# Side-chain swaps in a minibinder against a DUF2911 protein

The target was a DUF2911 domain-containing protein, possibly just one domain of it. The site lay across its loops, which mix hydrophobic and charged side chains.

Target sequence: MKTLARCTLLALAFATALPAIAQDAPMTDHGKSVNGKPLASPAATAEATLDGKTITIKYNSPRMRGRKIMGDLVPYGKEWRTGANPATILITPVDLKIGDLTVPAGTYTLFTLPSAGEWQFIVSKKTGEWGIPYPAGSDFGRTPMMKRELSSPLEDMTIAFEHTEGNKTQLHVKWETTDVYVPVVAQ

Starting minibinder, 63 residues: MADELDDMNDEEFFRFKRRFERTYGSEDSVIEIVDELDIADSLTLEERKALLREAIARVEASQ

Co-folded model of the target and the binder:
């Protein structure tokens, strides 16, 4: 095998694939295309300001695209990245009470455990992950979520803070006709 | 051989897939493939590689 085999491999990495390709980025970067157009599951941010302190969730927002979501694309009983692409990230400058969890200030990865009944909200200590496979040894904790049905399907999976007042809010995850949520209180 | 995806492990694959998606993933010819790679968590690495090879071929055909 000639030294040119190494050069050929490098040329194939650049020439056969694409004339230009974006540089690598941290797994915590939910990104956008280099040409300014949305990704298939665009990057999204949810923020709540609780007594002057801003809590941020960064994620990629998948679309239904004619698919059955809950119980199908998103199976019940398996931990879900709660988004697409790199894992969904929670950033908080203050301690939070999320449901029955006391979560110290910091950066965490969020998962959920979808269910036909009660969902679980999952806070994971492991960051910088795609979230596949699920990092089972890294749970900070889990707490039950409340659930309601939306009146019509939501095409874009959406994480939002709702009913924000003072140091309190609700963290919602919505997609299809499912809206699951937990109370969040800044400490 | 010509297909360097064959040698990638999971982490290398996801890093490359993200770079490809940021460059080309909004193009009509590949958006459905990229979408499947984004959210269908049950695919094997080999299935993911096959999908990404198809997407690369579609981009090359449109160049």
């Amino acid at each position: 095998m000639k030294t040119l085999a190494r050069c050929t491999l490098l040329a194939l990495a650049f020439a056969t694939a694409l004339p230009a390709i974006a540089q690598d980025a941290p797994m915590t970067d939910h990104g956008k295309s280099v040409n300014g157009k949305p990704l298939a599951s665009p990057a999204a941010t949810a923020e709540a300001t609780l007594d002057g302190k801003t809590i941020t969730i960064k994620y990629n927002s998948p679309r239904m695209r004619g698919r059955k979501i809950m119980g199908d694309l998103v199976p019940y009983g398996k931990e879900w990245r709660t988004g697409a692409n790199p894992a969904t990230i929670l950033i908080t400058p203050v301690d939070l009470k999320i449901g029955d969890l006391t979560v110290p200030a910091g950066t965490y990865t969020l998962f959920t455990l979808p269910s036909a009944g009660e969902w679980q909200f999952i806070v994971s200590k492991k960051t910088g992950e795609w979230g596949i496979p699920y990092p089972a040894g890294s749970d900070f904790g889990r707490t039950p979520m409340m659930k309601r049905e939306l009146s019509s399907p939501l095409e874009d999976m959406t994480i939002a803070f709702e009913h924000t007042e003072g140091n309190k809010t609700q963290l919602h995850v919505k997609w299809e006709t499912t809206d699951v949520y937990v109370p969040v209180v800044a400490q | 051989m010509a297909d360097e995806l064959d040698d990638m492990n999971d982490e290398e694959f996801f890093r490359f897939k993200r770079r490809f998606e940021r460059t080309y993933g909004s193009e009509d010819s590949v958006i459905e493939i990229v979408d499947e790679l984004d959210i269908a968590d049950s695919l094997t690495l080999e299935e993911r590689k096959a999908l990404l090879r198809e997407a690369i071929a579609r981009v090359e055909a449109s160049q």

Every structure and binding outcome here was computed, and none was measured. Each candidate was built on the best design so far, the incumbent, and compared with it. All swaps were in the binder.

## Helix 3 and the loop after it

The first candidate was I39V/S42Q. Binder Ile39 lay against target Pro62, Leu73, Ala84 and Trp175, while Ser42 had no stable partner. The pair came out ahead in the prediction and became the incumbent. Val39 kept only Pro62 and Leu73, but Gln42 reached target Pro75 and hydrogen-bonded to Lys78. The longer polar side chain may have helped, though neither swap was tested alone.

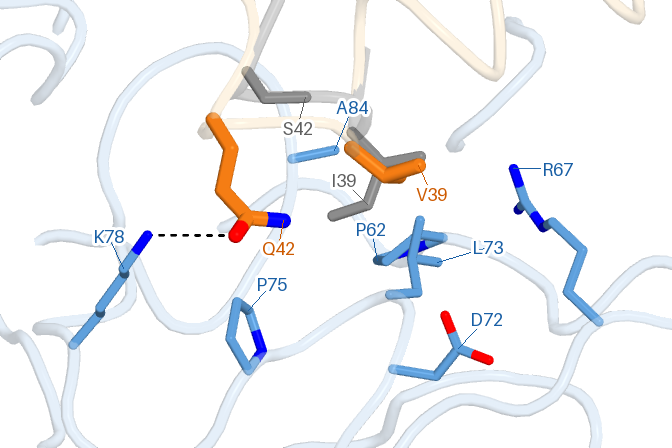
I39V/S42Q near target Pro62, Leu73, Pro75 and Lys78, with old side chains in gray, new ones in orange and target residues in blue. Each close-up shows one of several predicted models, with close polar atoms joined by dashes; the text goes by what most predictions agree on, which may be fewer bonds.

Next came I31F/A40S. Binder Ile31 rested on target Ala40 and Arg65, and the binder's own Ala40 made no lasting contact. This candidate was predicted to bind more tightly, and both swaps were kept. Phe31 had the same partners, and Ser40 grazed target Leu73. An aromatic ring might cover the alanine and the arginine's long side chain better.

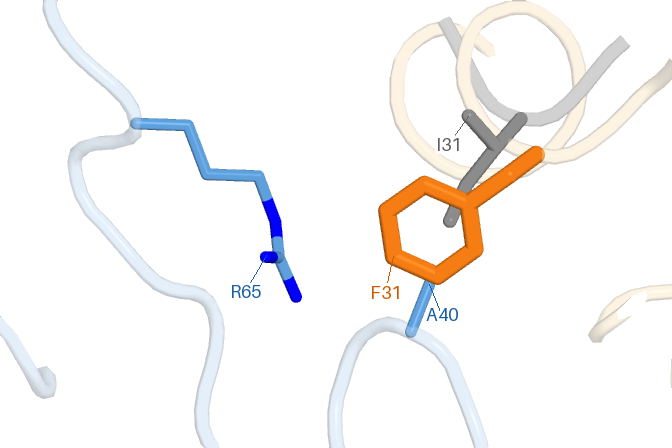
I31F with target Ala40 and Arg65.

E12A/D41P replaced binder Glu12, which had no steady partner, and Asp41, which formed a salt bridge with target Arg81 and touched Ile132. It fell behind in the prediction. Ala12 stayed out of contact, and Pro41 met target Pro75 instead. Losing the charge pair was a plausible cost.

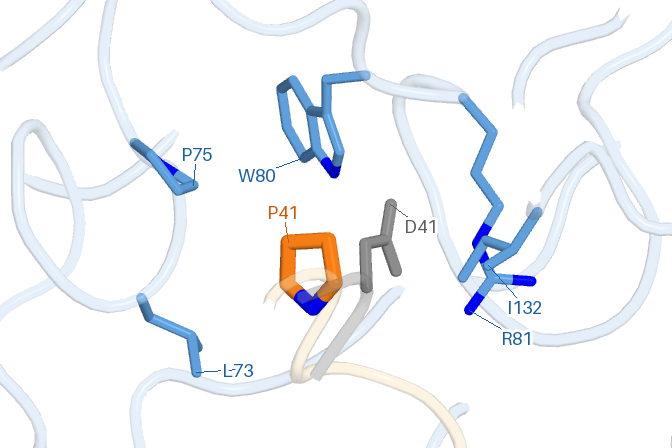
D41P among target Pro75, Arg81 and Ile132.

## Contacts along helices 2 and 3

In R15F/S40N, binder Arg15 had only brushed target Asp24 and Trp130, as Ser40 had Leu73. Predicted binding was about the same, so the incumbent stayed. Phe15 found target Met27 and Asn40 settled against Leu73, but binder Arg19 lost its salt bridge to Asp24. Gains and losses may have cancelled.

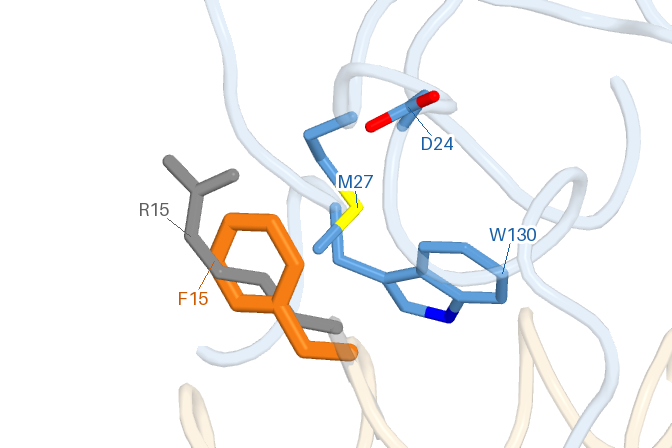
R15F with target Asp24, Met27 and Trp130.

S26A/D35E changed binder Ser26, which leaned on target Lys37, and Asp35, which formed salt bridges with Arg65 and Arg67. The result was predicted to bind far more weakly. Yet Ala26 still touched Lys37, and Glu35 kept the salt bridges while adding packing against target Ala40 and Arg65. The contacts did not explain the drop.

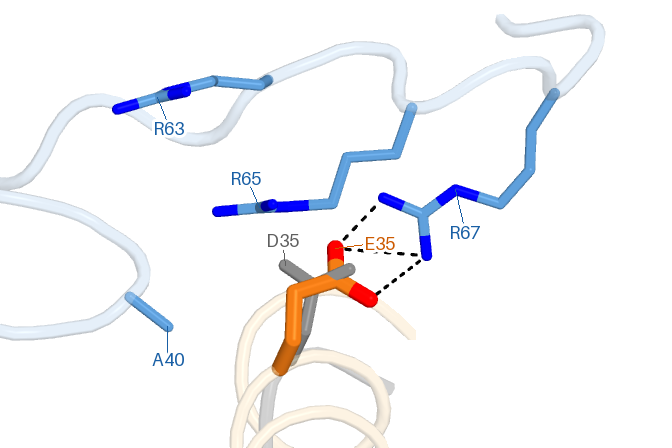
D35E with target Ala40, Arg65 and Arg67.

V34S/D35K altered the same aspartate, along with binder Val34, which just reached target Ala40. This candidate came out far behind in the prediction. The binder could not be placed reliably, so its new contacts were unknown. Lysine facing the target's arginines would probably be repelled, though the serine may also have contributed.

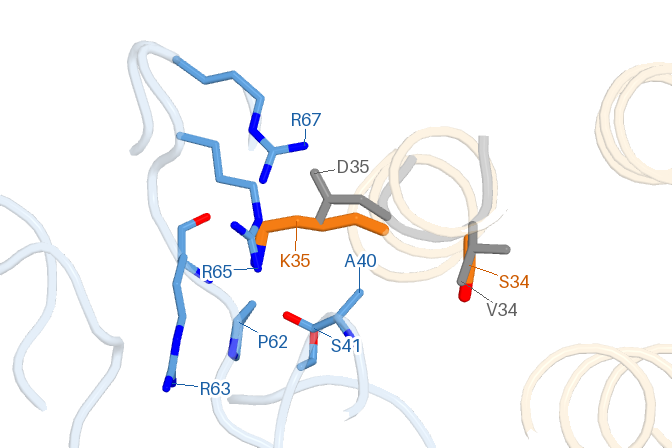
V34S/D35K laid onto the earlier design's pose, near target Ala40, Arg65 and Arg67.

## The start of helix 2

F14S/R15A shortened binder Phe14, which lay on target Trp130 and Ile132, and Arg15, at the fringe of Asp24 and Trp130. The prediction hardly moved, and the swaps were dropped. Ser14 and Ala15 both touched Trp130, suggesting that bulk was not essential here.

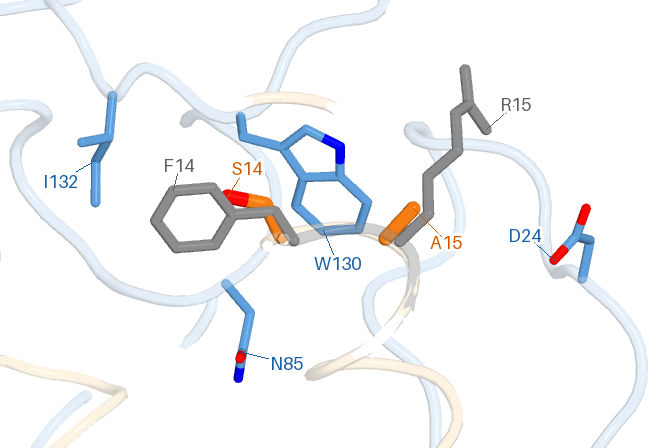
F14S/R15A near target Asp24, Trp130 and Ile132.

For E12H/F16Y, the starting points were binder Glu12, away from the target, and Phe16, against target Ile21. The candidate finished level in the prediction and was set aside. His12 found no partner and Tyr16 kept Ile21, so the added hydroxyl apparently mattered little.

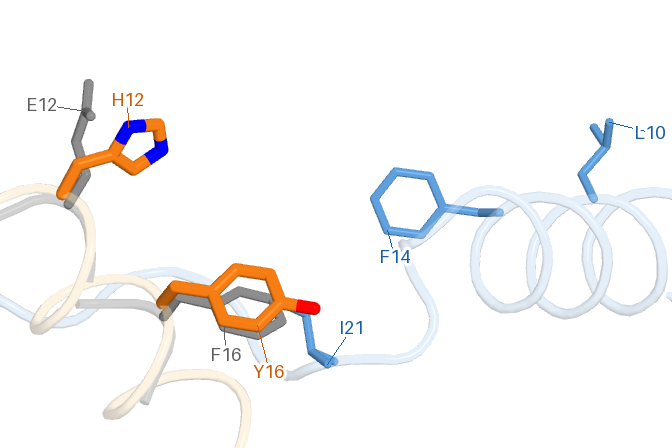
E12H/F16Y with target Leu10, Phe14 and Ile21.

## Both helices and their flanking loops

R22V/F31Q involved binder Arg22, which touched target Val34 and shared a backbone hydrogen bond with it, and Phe31, on target Ala40 and Arg65. Weaker binding was predicted. The pose shifted, with Val22 keeping the backbone bond but resting on target Ser33, and Gln31 only skimming Ala40. Loss of the ring's packing was one likely cause, inseparable from the other swap.

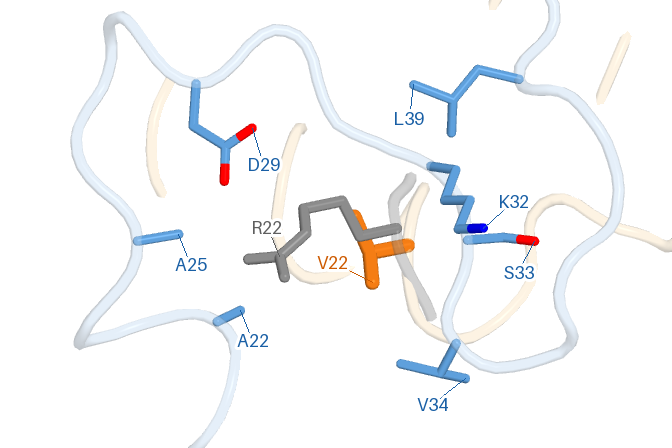
R22V near target Lys32, Ser33 and Val34.

E12A/E36P paired the non-contacting binder Glu12 with Glu36, which lightly touched target Arg67. It landed far behind in the prediction. Contacts at both positions were unchanged and offered no explanation. Proline lacks the backbone NH that a helix needs, so it may have strained helix 3.

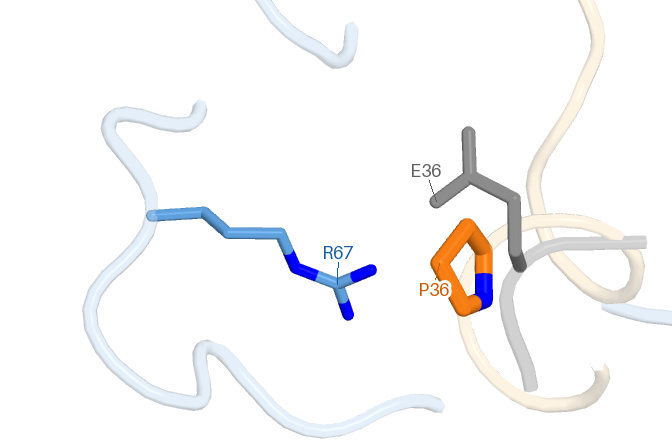
E36P beside target Arg67.

F16L/D41E replaced binder Phe16, on target Ile21, and Asp41, with its Arg81 salt bridge and Ile132 contact. Predicted binding was essentially unchanged, and the incumbent stood. Leu16 hardly reached Ile21. Glu41 kept the salt bridge, met target Pro75 and Trp80, and hydrogen-bonded through its backbone to Lys78, which binder Gln42 let go. Keeping the negative charge probably made this swap tolerable.

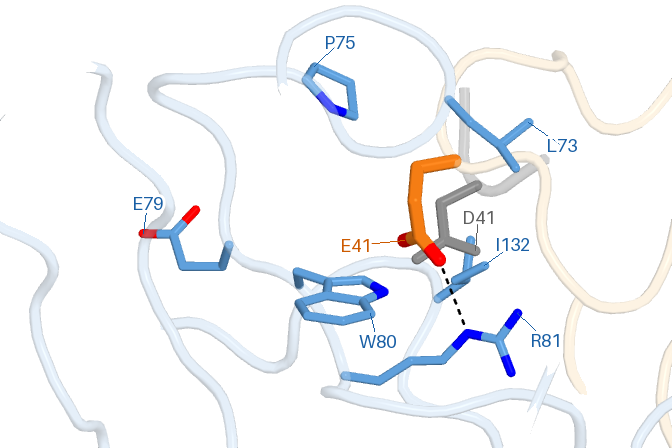
D41E among target Pro75, Trp80, Arg81 and Ile132.

In K17Y/I56V, binder Lys17 had made only glancing contact with target Asn85, and Ile56 in helix 4 had no regular partner. The candidate came out ahead in the prediction and took over as incumbent. Tyr17 lay against target Trp130, and Val56 brushed Leu18. New backbone hydrogen bonds also joined binder Asp38 to target Asn85 and binder Asp41 to target Arg81. Aromatic packing may have steadied this region, although the tyrosine was never tested alone.

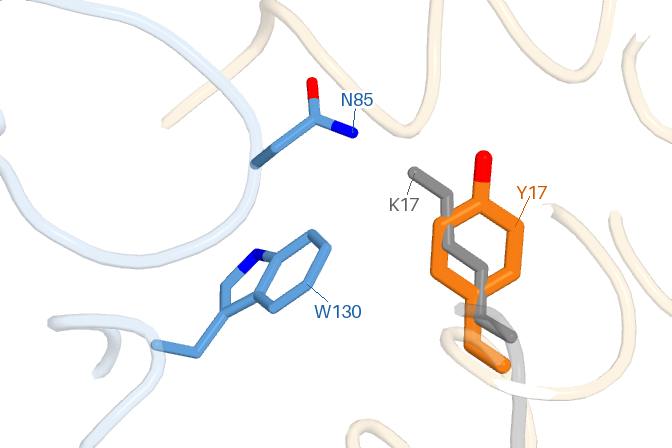
K17Y with target Asn85 and Trp130.

R19H/D41A removed opposite charges. Binder Arg19 ran along target Ile21 to Asp24, hydrogen-bonding to the Ala22 backbone and forming a salt bridge with Asp24. Binder Asp41 held target Arg81 by a salt bridge and a bond to its backbone, and touched Ile132. Much weaker binding was predicted. The pose moved, leaving His19 loosely near target Ala22 and Gln23, and Ala41 loosely near Leu73, Pro75, Trp80 and Ile132. The binder had probably lost anchors at separate parts of the site.

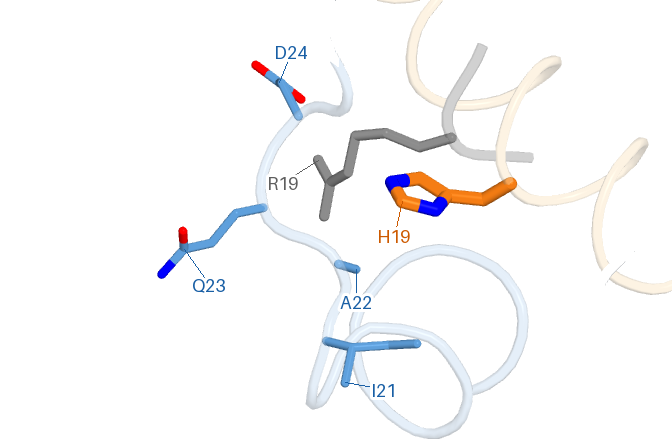
R19H along target Ile21, Ala22, Gln23 and Asp24.

Y24F/F31I changed binder Tyr24, on target Leu18, and Phe31, on target Ala40 and Arg65. The prediction put it far behind. Phe24 moved to the target's Phe14, and Ile31 scarcely touched Ala40. Binder Phe16 and Arg19 also lost target Ile21. This again hinted that the ring at 31 was useful, but losing the tyrosine hydroxyl could have mattered too.

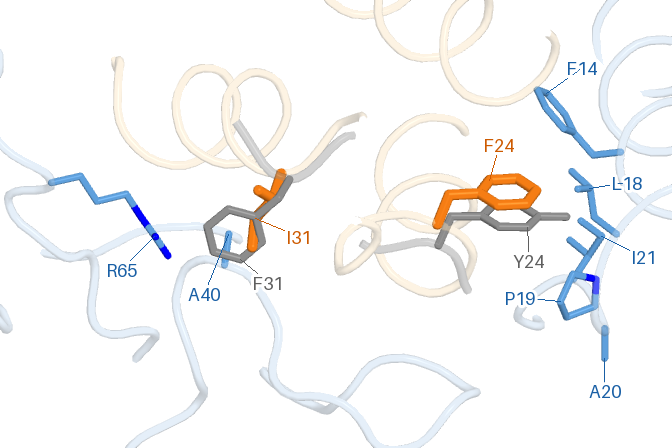
Y24F/F31I with target Phe14, Leu18, Ile21, Ala40 and Arg65.

D7R/Q42A replaced binder Asp7 in helix 1, which had no steady contact, and Gln42, which touched target Pro75 and hydrogen-bonded to Lys78. It drew roughly even in the prediction and was not kept. Arg7 found no partner, and Ala42 retained Pro75. Binder Asp41 made new backbone hydrogen bonds to target Leu73 and Lys78, while Glu36 formed a salt bridge with Arg67. These may have compensated, and the glutamine's hydrogen bond appeared dispensable.

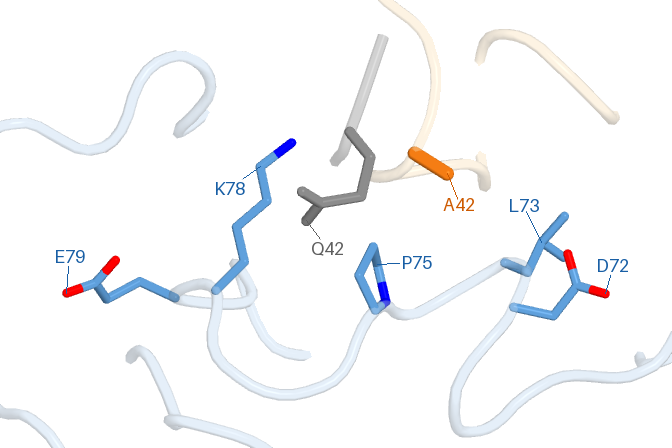
Q42A near target Leu73, Pro75 and Lys78.

## The whole interface

The best design overall was the K17Y/I56V candidate, carrying K17Y/I31F/V39's parent swap I39V together with A40S/S42Q/I56V. It was predicted to bind far more tightly than the start, with a confidently modelled interface.

Final sequence: MADELDDMNDEEFFRFYRRFERTYGSEDSVFEIVDELDVSDQLTLEERKALLREAVARVEASQ

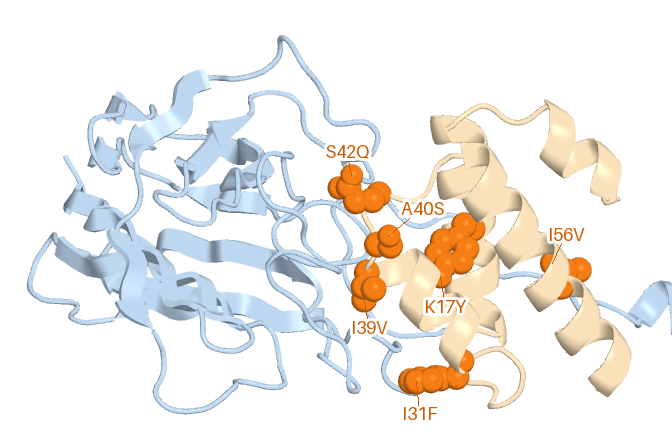
The final complex, with the target in pale blue, the binder in pale orange and side chains that differ from the start as orange spheres.

Since swaps came in pairs, preferences at single positions remained inferences. The predictions favored acidic binder residues opposite the target's arginines: Asp35 facing Arg65 and Arg67, and aspartate or glutamate at 41 facing Arg81. They also favored binder Arg19 beside target Asp24, and aromatic rings at binder 17, 24 and 31, with tyrosines on target Trp130 and Leu18 and phenylalanine on Ala40 and Arg65.

Binder Val39 supplied hydrophobic contact with target Pro62 and Leu73. Binder Arg18, Glu21, Arg22 and Asp38 added hydrogen bonds, although only Arg22 among them was varied. Binder positions 7, 14, 15, 16, 40 and 42 tolerated the swaps tried, as position 12 did histidine.

The predictions argued against proline within helix 3, against lysine or even glutamate at 35, against losing the acid at 41, and against giving up the ring at 31.